Mutations in an antibody Fv against a DUF2695 domain-containing protein

The target was a DUF2695 domain-containing protein from Planctomycetota: MSDPKADARAKLGLSADQFKSLRAFLDGSSFKIKPVCDHSHTRTEEWAGRMGLDMEALVDVLKSMGGACDCKVLAQVTPDKFGW

The starting Fv, numbered sequentially along each chain, was: VH: EVQLQQSGPELVQPGASVKISCKTSGYSFNLSILHWVKQSHGKSLEWIGGIKPGKGKTSYKQSFKDKATLTVDKSSSTAYMELNSLTSEDSAVYYCATHYGRYWGQGTLVTVSA VL: DILLTQSPAILSVSPGERVSFSCRASQSVSDYLHWFQQRINGSPRLLIEYATDLASGIPSRFSGSGSGTDFTLTINSVESEDIADYYCQQIKSKHPTFGSGTKLEIK

Predicted starting complex, target first:
Amino acid sequence: MSDPKADARAKLGLSADQFKSLRAFLDGSSFKIKPVCDHSHTRTEEWAGRMGLDMEALVDVLKSMGGACDCKVLAQVTPDKFGW
Amino acid sequence: EVQLQQSGPELVQPGASVKISCKTSGYSFNLSILHWVKQSHGKSLEWIGGIKPGKGKTSYKQSFKDKATLTVDKSSSTAYMELNSLTSEDSAVYYCATHYGRYWGQGTLVTVSA
Amino acid sequence: DILLTQSPAILSVSPGERVSFSCRASQSVSDYLHWFQQRINGSPRLLIEYATDLASGIPSRFSGSGSGTDFTLTINSVESEDIADYYCQQIKSKHPTFGSGTKLEIK
């Protein structure tokens, strides 16, 4: 049987440091974030673009893990899923 | 550590084609855009195009659309660029790069001679 | 495509001098501009990302400033190992482009 957390890490494709960076960007520790989610991945896509990542690919994998929008990425795609 | 290892130098005749490889390691191949860059002797860097490995989606600078073809082999984490109908104007060093130039291959010299 | 114009084409300075490299974009690229160093026979090396952020492993004598259309790379005190070509690159558009480059010479 495969380790579910290792499988999740492999599916995500981000390192622990990249994932931490994404969450910090989304929760506004470096920027002010408006309190209302616009039900898009605008912030996630901005982060991916700055990191030189394929934003469509990242958004697709995050959606598959419950990250239907920027706020759902924070709420549903959590460190404990990856053993982090 | 991230590594991009390119295939060796090519000496080819005008009209031929060449396929340059860029084998990658140390990062998630499917999440990162891989770019190709041309540098003619003594000249600036010129972006050729990029490929998103996940679905193989490509984009090209207009002047290279009929010159270059970008592909990937996900099972080996290797990107390829094929240059067709070579002329002396195609003689250059060609680089692969990812993460917007945080990581570069060592370059592949292509020399087109009669 | 966004045009990046670098000036001058050649900078010639003495060791220890402060030197600045100019990059001007044909339209705003916000802070989506990178600076690269390329030594003879070497691959480009990232120096500055996002106009001002020093890349990992790059000496603190390098700095970047600017936003929008006008950008500057500065070497506070030039060293002999800084002999190289320097390029800016914009990553605002889907077609990232490079400037024409500036060659740094040491007298």

All structures and binding outcomes here were computed, and none was checked by experiment.

The first candidate changed S to R at position 28 of VH and was predicted to weaken binding. This CDR-H1 serine had rested against target G13, whereas with arginine the complex could not be modelled reliably. A long, charged side chain may have fitted poorly so near the target's backbone.

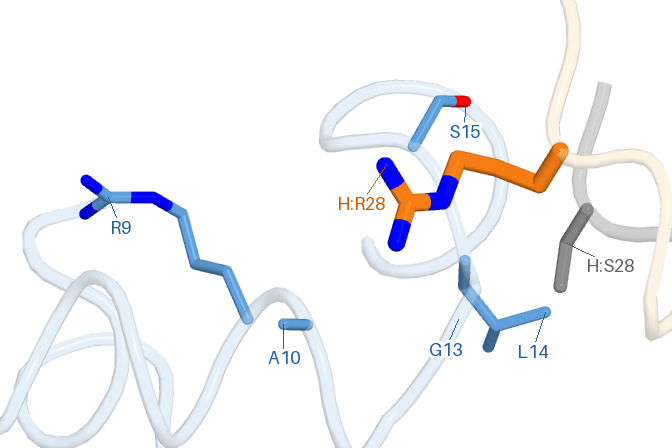
S to R at VH position 28 near target G13 and L14, with the old side chain gray, the new one orange and target residues blue. Throughout, dashed lines are the polar contacts of just the one model drawn; the description keeps to bonds found in a majority of the models.

Changing N to I at position 30 of VH together with Y to D at position 50 of VL raised predicted affinity greatly, and this became the working design. VL Y50, in CDR-L2, had lain against target R50 and hydrogen-bonded to its backbone. Aspartate formed a salt bridge with that arginine instead, joining the one from VL D31. VH position 30 only grazed the target before and after, while VH H99 gained a hydrogen bond to target Q18 and VH R102 met target M51. Charge pairing was a plausible explanation, although neither mutation was tested alone.

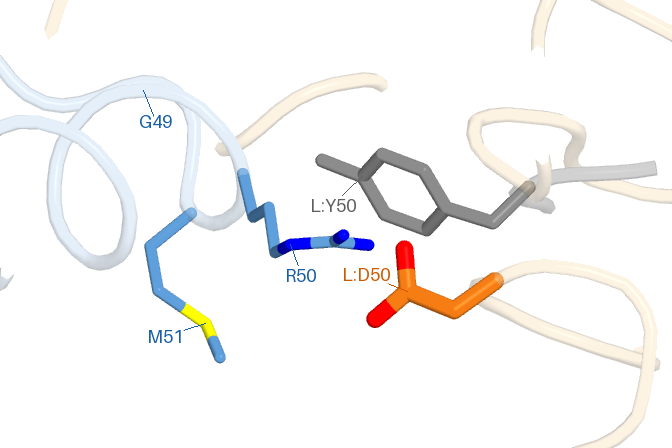
Y to D at VL position 50, with target G49, R50 and M51.

With Y to N at position 100 of VH, computed binding went up, and the mutation was carried forward. The CDR-H3 tyrosine had leaned on target G52. Asparagine hydrogen-bonded to the backbone of target G49 and R50, suggesting that a small amide suited this exposed main chain better than a ring did.

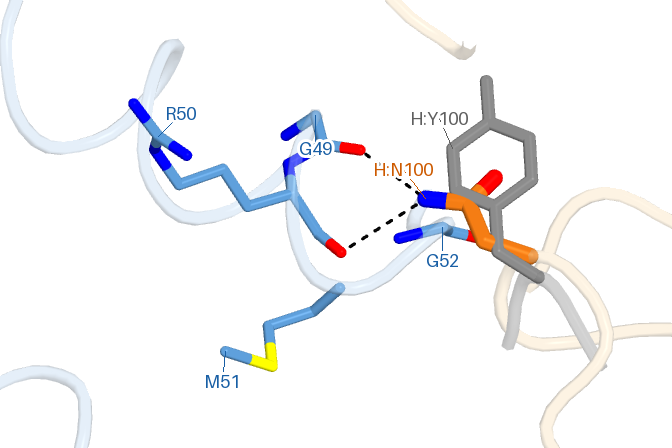
Y to N at VH position 100, with target G49 through G52.

The mutation Y to M at position 32 of VL was predicted to be neutral and was not kept. Methionine preserved this CDR-L1 residue's contact with target R50 but lost the tyrosine's hydrogen bond to target E46, and VH R102 lost its hold on target R50 and M51. The bond to E46 appeared dispensable.

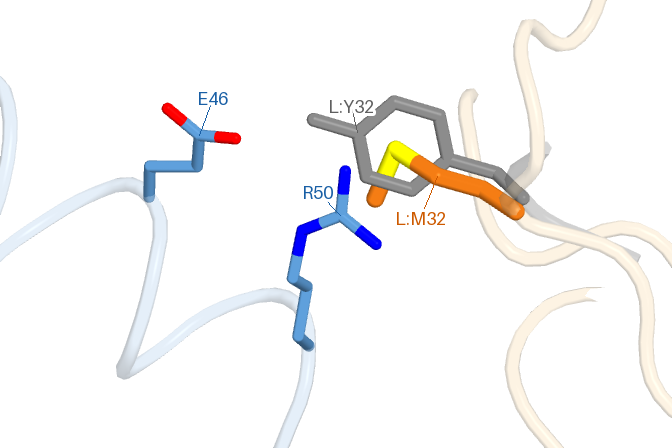
Y to M at VL position 32, with target E46 and R50.

A candidate combining L to W at position 31 of VH with D to F at position 31 of VL scored far below the working design and was dropped. It gave no dependable model of the complex. VH L31 had nestled among target G13, A57 and L58, its backbone hydrogen-bonded to that of target D54, and VL D31 had paired with target R50. Crowding by tryptophan, loss of the salt bridge, or both could have been responsible.

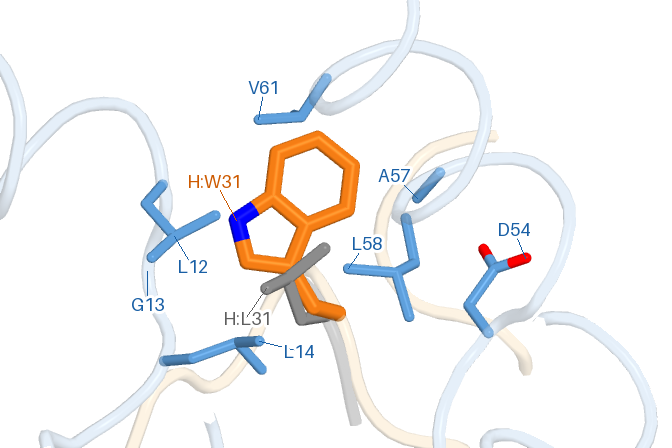
L to W at VH position 31, overlaid on the earlier design's pose, with target G13, D54, A57 and L58.

Predicted affinity fell sharply with L to R at position 31 and I to Y at position 33, both in VH. Again the binding pose was uncertain, and neither mutation was kept. VH I33 had sat against target L53 and D54, with a backbone hydrogen bond to target G52. Putting a charge in the leucine's largely nonpolar site and a ring in the isoleucine's place may each have disrupted CDR-H1.

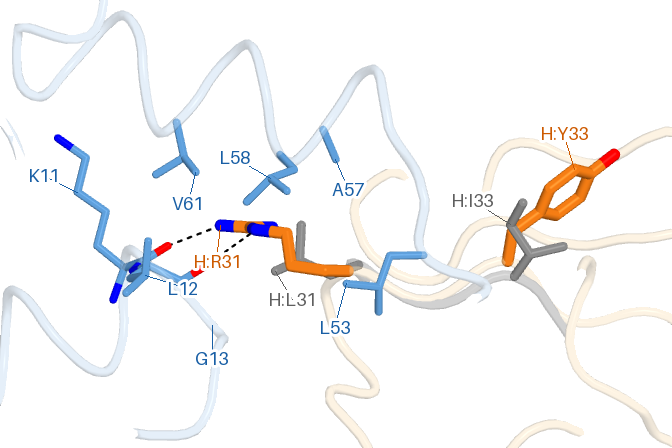
L to R at VH position 31 and I to Y at VH position 33, with target G13, L53, A57 and L58.

Changing I to S at position 30 of VH left computed binding about level, so isoleucine stayed. Both residues only brushed target D54 and A57. VH S32 gained a hydrogen bond to the backbone of target G52, without evident benefit. This indifference hinted that the earlier paired gain owed more to VL D50.

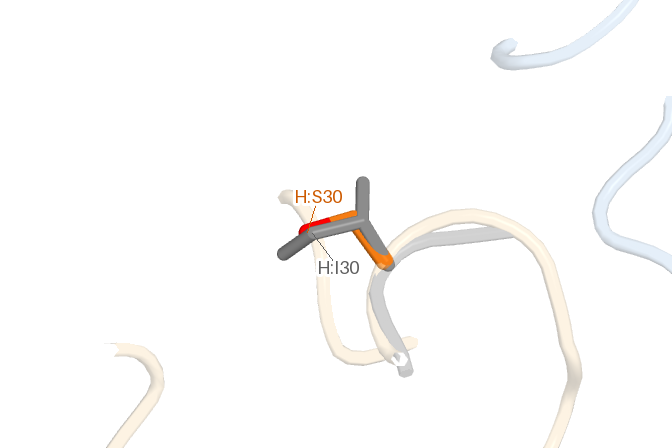
I to S at VH position 30, with no target residue close enough to be drawn.

The VH pair S to V at position 32 and I to Y at position 33 was predicted to be strongly deleterious and was discarded. Serine had only skimmed target G52, L53 and D54, while isoleucine had made close contact there. No trustworthy pose emerged. Tyrosine at position 33 had now appeared twice with this result, which cast suspicion on its bulk without isolating it.

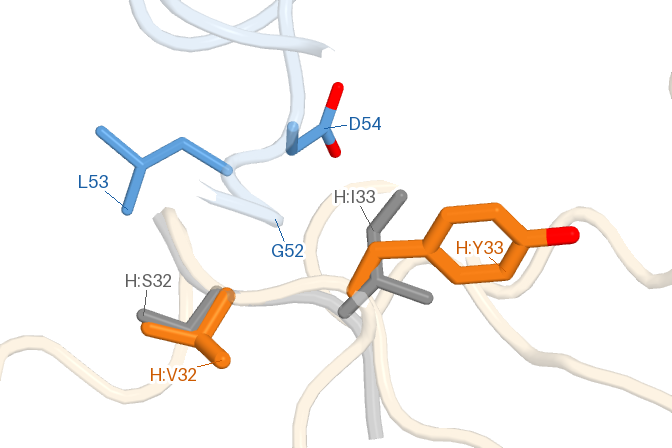
S to V at VH position 32 and I to Y at VH position 33, with target G52, L53 and D54.

In VL, D to V at position 31 plus D to N at position 50 was predicted to weaken binding greatly, and both aspartates were retained. Each had formed a salt bridge with target R50. Valine made no lasting contact, and asparagine, similar in shape to aspartate but uncharged, scarcely reached the arginine. VH I33 and N100 also lost their hydrogen bonds to the target's backbone, so the acidic pair may have helped position the whole Fv.

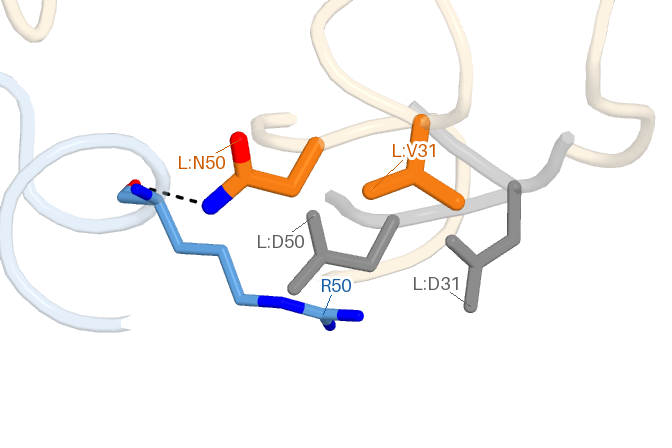
D to V at VL position 31 and D to N at VL position 50, with target R50.

Computed binding went down steeply with S to L at position 32 of VH and I to V at position 91 of VL, and the pair was set aside. Leucine only grazed target D54, and valine lost the CDR-L3 isoleucine's faint contact with target G49 and R50. Despite new contacts elsewhere, the backbone hydrogen bonds from VH I33 and N100 disappeared. These peripheral residues may have mattered by shaping the neighbouring loops.

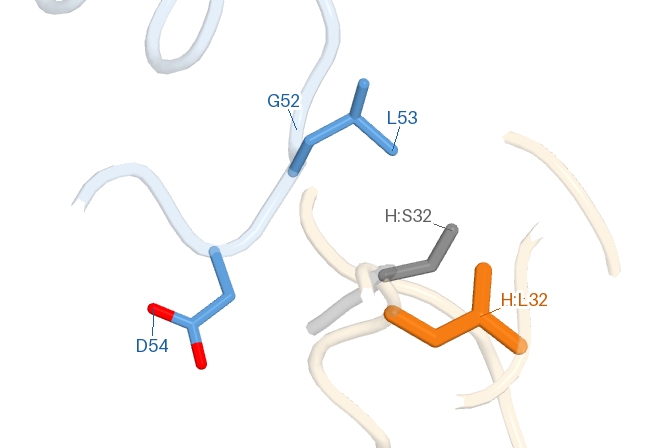
S to L at VH position 32, with target G52, L53 and D54.

A candidate with H to G at position 99 of VH and Y to H at position 32 of VL scored about level with the working design, which stood. VH H99 had been only loosely near target Q18 and M51 through L53, so glycine gave up little. The VL histidine lost the bond to target E46 and most contact with target R50. New contacts from VH S28 and L31 to target G13 and L14 may have compensated.

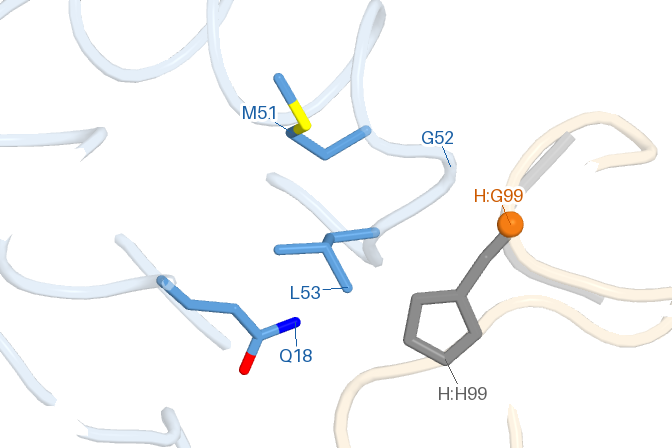
H to G at VH position 99, with target Q18, M51, G52 and L53.

Two VH mutations, L to F at position 31 and N to W at position 100, were together predicted to be deleterious and were not adopted. Phenylalanine kept the backbone bond to target D54 and reached target L12 and V61, but left L58. Tryptophan leaned on target G52 and kept the hydrogen bond to G49, but not the one to R50. VH R102 also lost its contacts. The added aromatic surface apparently did not repay these losses.

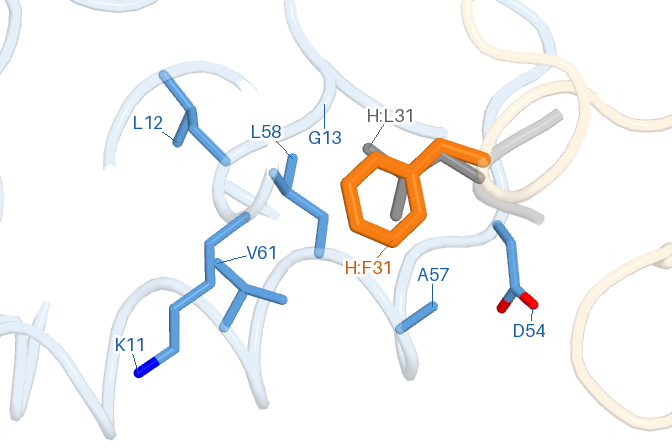
L to F at VH position 31, with target L12, G13, A57, L58 and V61.

With R to G at position 102 of VH and Y to D at position 32 of VL, predicted affinity fell a long way, and the working design was unchanged. VH R102 had hydrogen-bonded to the backbone of target R50 and lain against M51, while VL Y32 had contacted target E46 and R50. Neither replacement engaged the target, and the VL D31 salt bridge and backbone bonds from VH I33 and N100 were lost. Another acid near R50 was thus no guarantee of pairing, though the glycine could equally have been the cause.

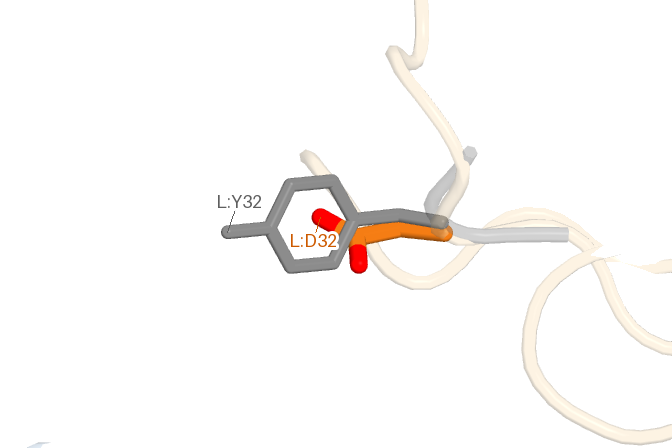
Y to D at VL position 32, with the old binder overlaid on the new pose and no target residue close enough to be drawn.

Changing Y to V at position 27 and S to G at position 28, both in VH, was predicted to strengthen binding, and this became the working design. Position 27 had no stable target contact either way, and glycine touched target G13 less than serine had, so direct contacts did not explain the gain. However, VH L31, I33 and H99 settled against target L14, G52 and L53, respectively. Smaller residues may have let CDR-H1 seat more closely.

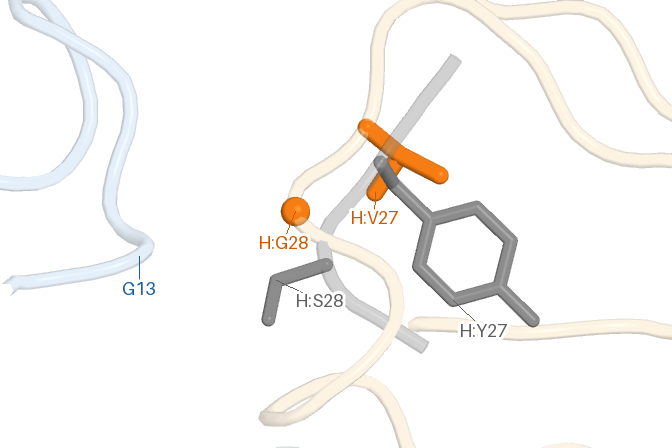
Y to V at VH position 27 and S to G at VH position 28, with target G13.

The combination of S to Y at position 32 and I to V at position 33 of VH scored far below the working design and was rejected. Tyrosine went beyond the serine's light contact, hydrogen-bonding to target Q18 and lying against L53. Valine still met target L53 and D54 but lost the backbone bond to G52, and VH N100 traded its bonds to target G49 and R50 for one to M51. The new contacts seemed to come at the expense of better ones.

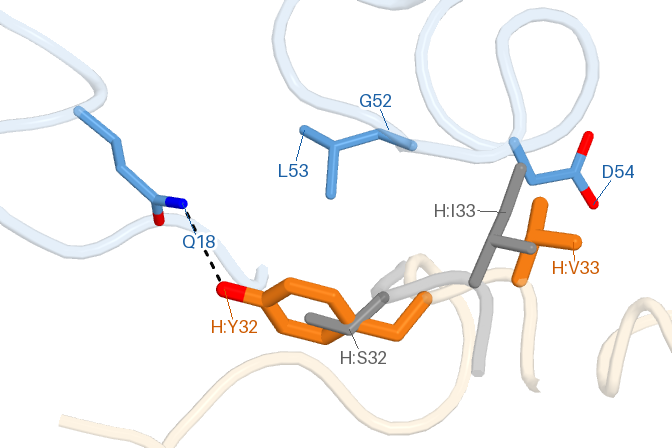
S to Y at VH position 32 and I to V at VH position 33, with target Q18, G52, L53 and D54.

The mutation H to Q at position 99 of VH was predicted to be neutral, and histidine was kept. Glutamine maintained the contact with target L53 and added a hydrogen bond to target Q18, which apparently contributed little.

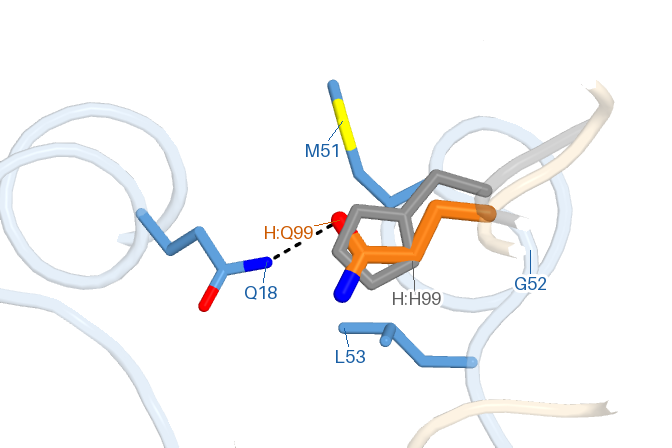
H to Q at VH position 99, with target Q18, M51, G52 and L53.

The best design carried V27, G28, I30 and N100 in VH and D50 in VL. It had a confidently modelled interface and was predicted to bind far better than the starting Fv.

Its sequence was: VH: EVQLQQSGPELVQPGASVKISCKTSGVGFILSILHWVKQSHGKSLEWIGGIKPGKGKTSYKQSFKDKATLTVDKSSSTAYMELNSLTSEDSAVYYCATHNGRYWGQGTLVTVSA VL: DILLTQSPAILSVSPGERVSFSCRASQSVSDYLHWFQQRINGSPRLLIEDATDLASGIPSRFSGSGSGTDFTLTINSVESEDIADYYCQQIKSKHPTFGSGTKLEIK

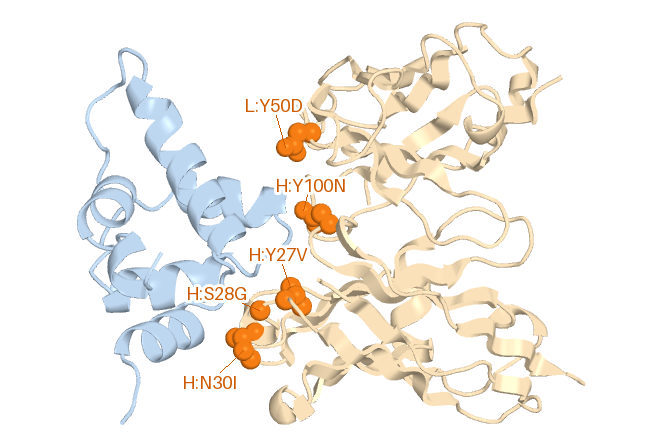
The whole final complex, with the target pale blue, the binder pale orange and side chains that differ from the start as orange spheres.

Overall, the predictions favored a binder that paired with target R50 and hydrogen-bonded to the backbone from target G49 to D54. That meant aspartates at VL positions 31 and 50, a small amide at VH position 100, and probably arginine at VH position 102. In CDR-H1, they favored the medium-sized aliphatic L31 and I33, against target L14, L53, A57 and L58, with small residues at positions 28 and 32. VH positions 30 and 99 and VL position 32 tolerated some variation, and hydrogen bonds to target Q18 or E46 brought no clear predicted benefit. The changes to avoid, mostly judged from paired mutations, were added bulk or charge at VH positions 28 and 31 to 33, large rings at VH position 100, and removal of the acids facing target R50.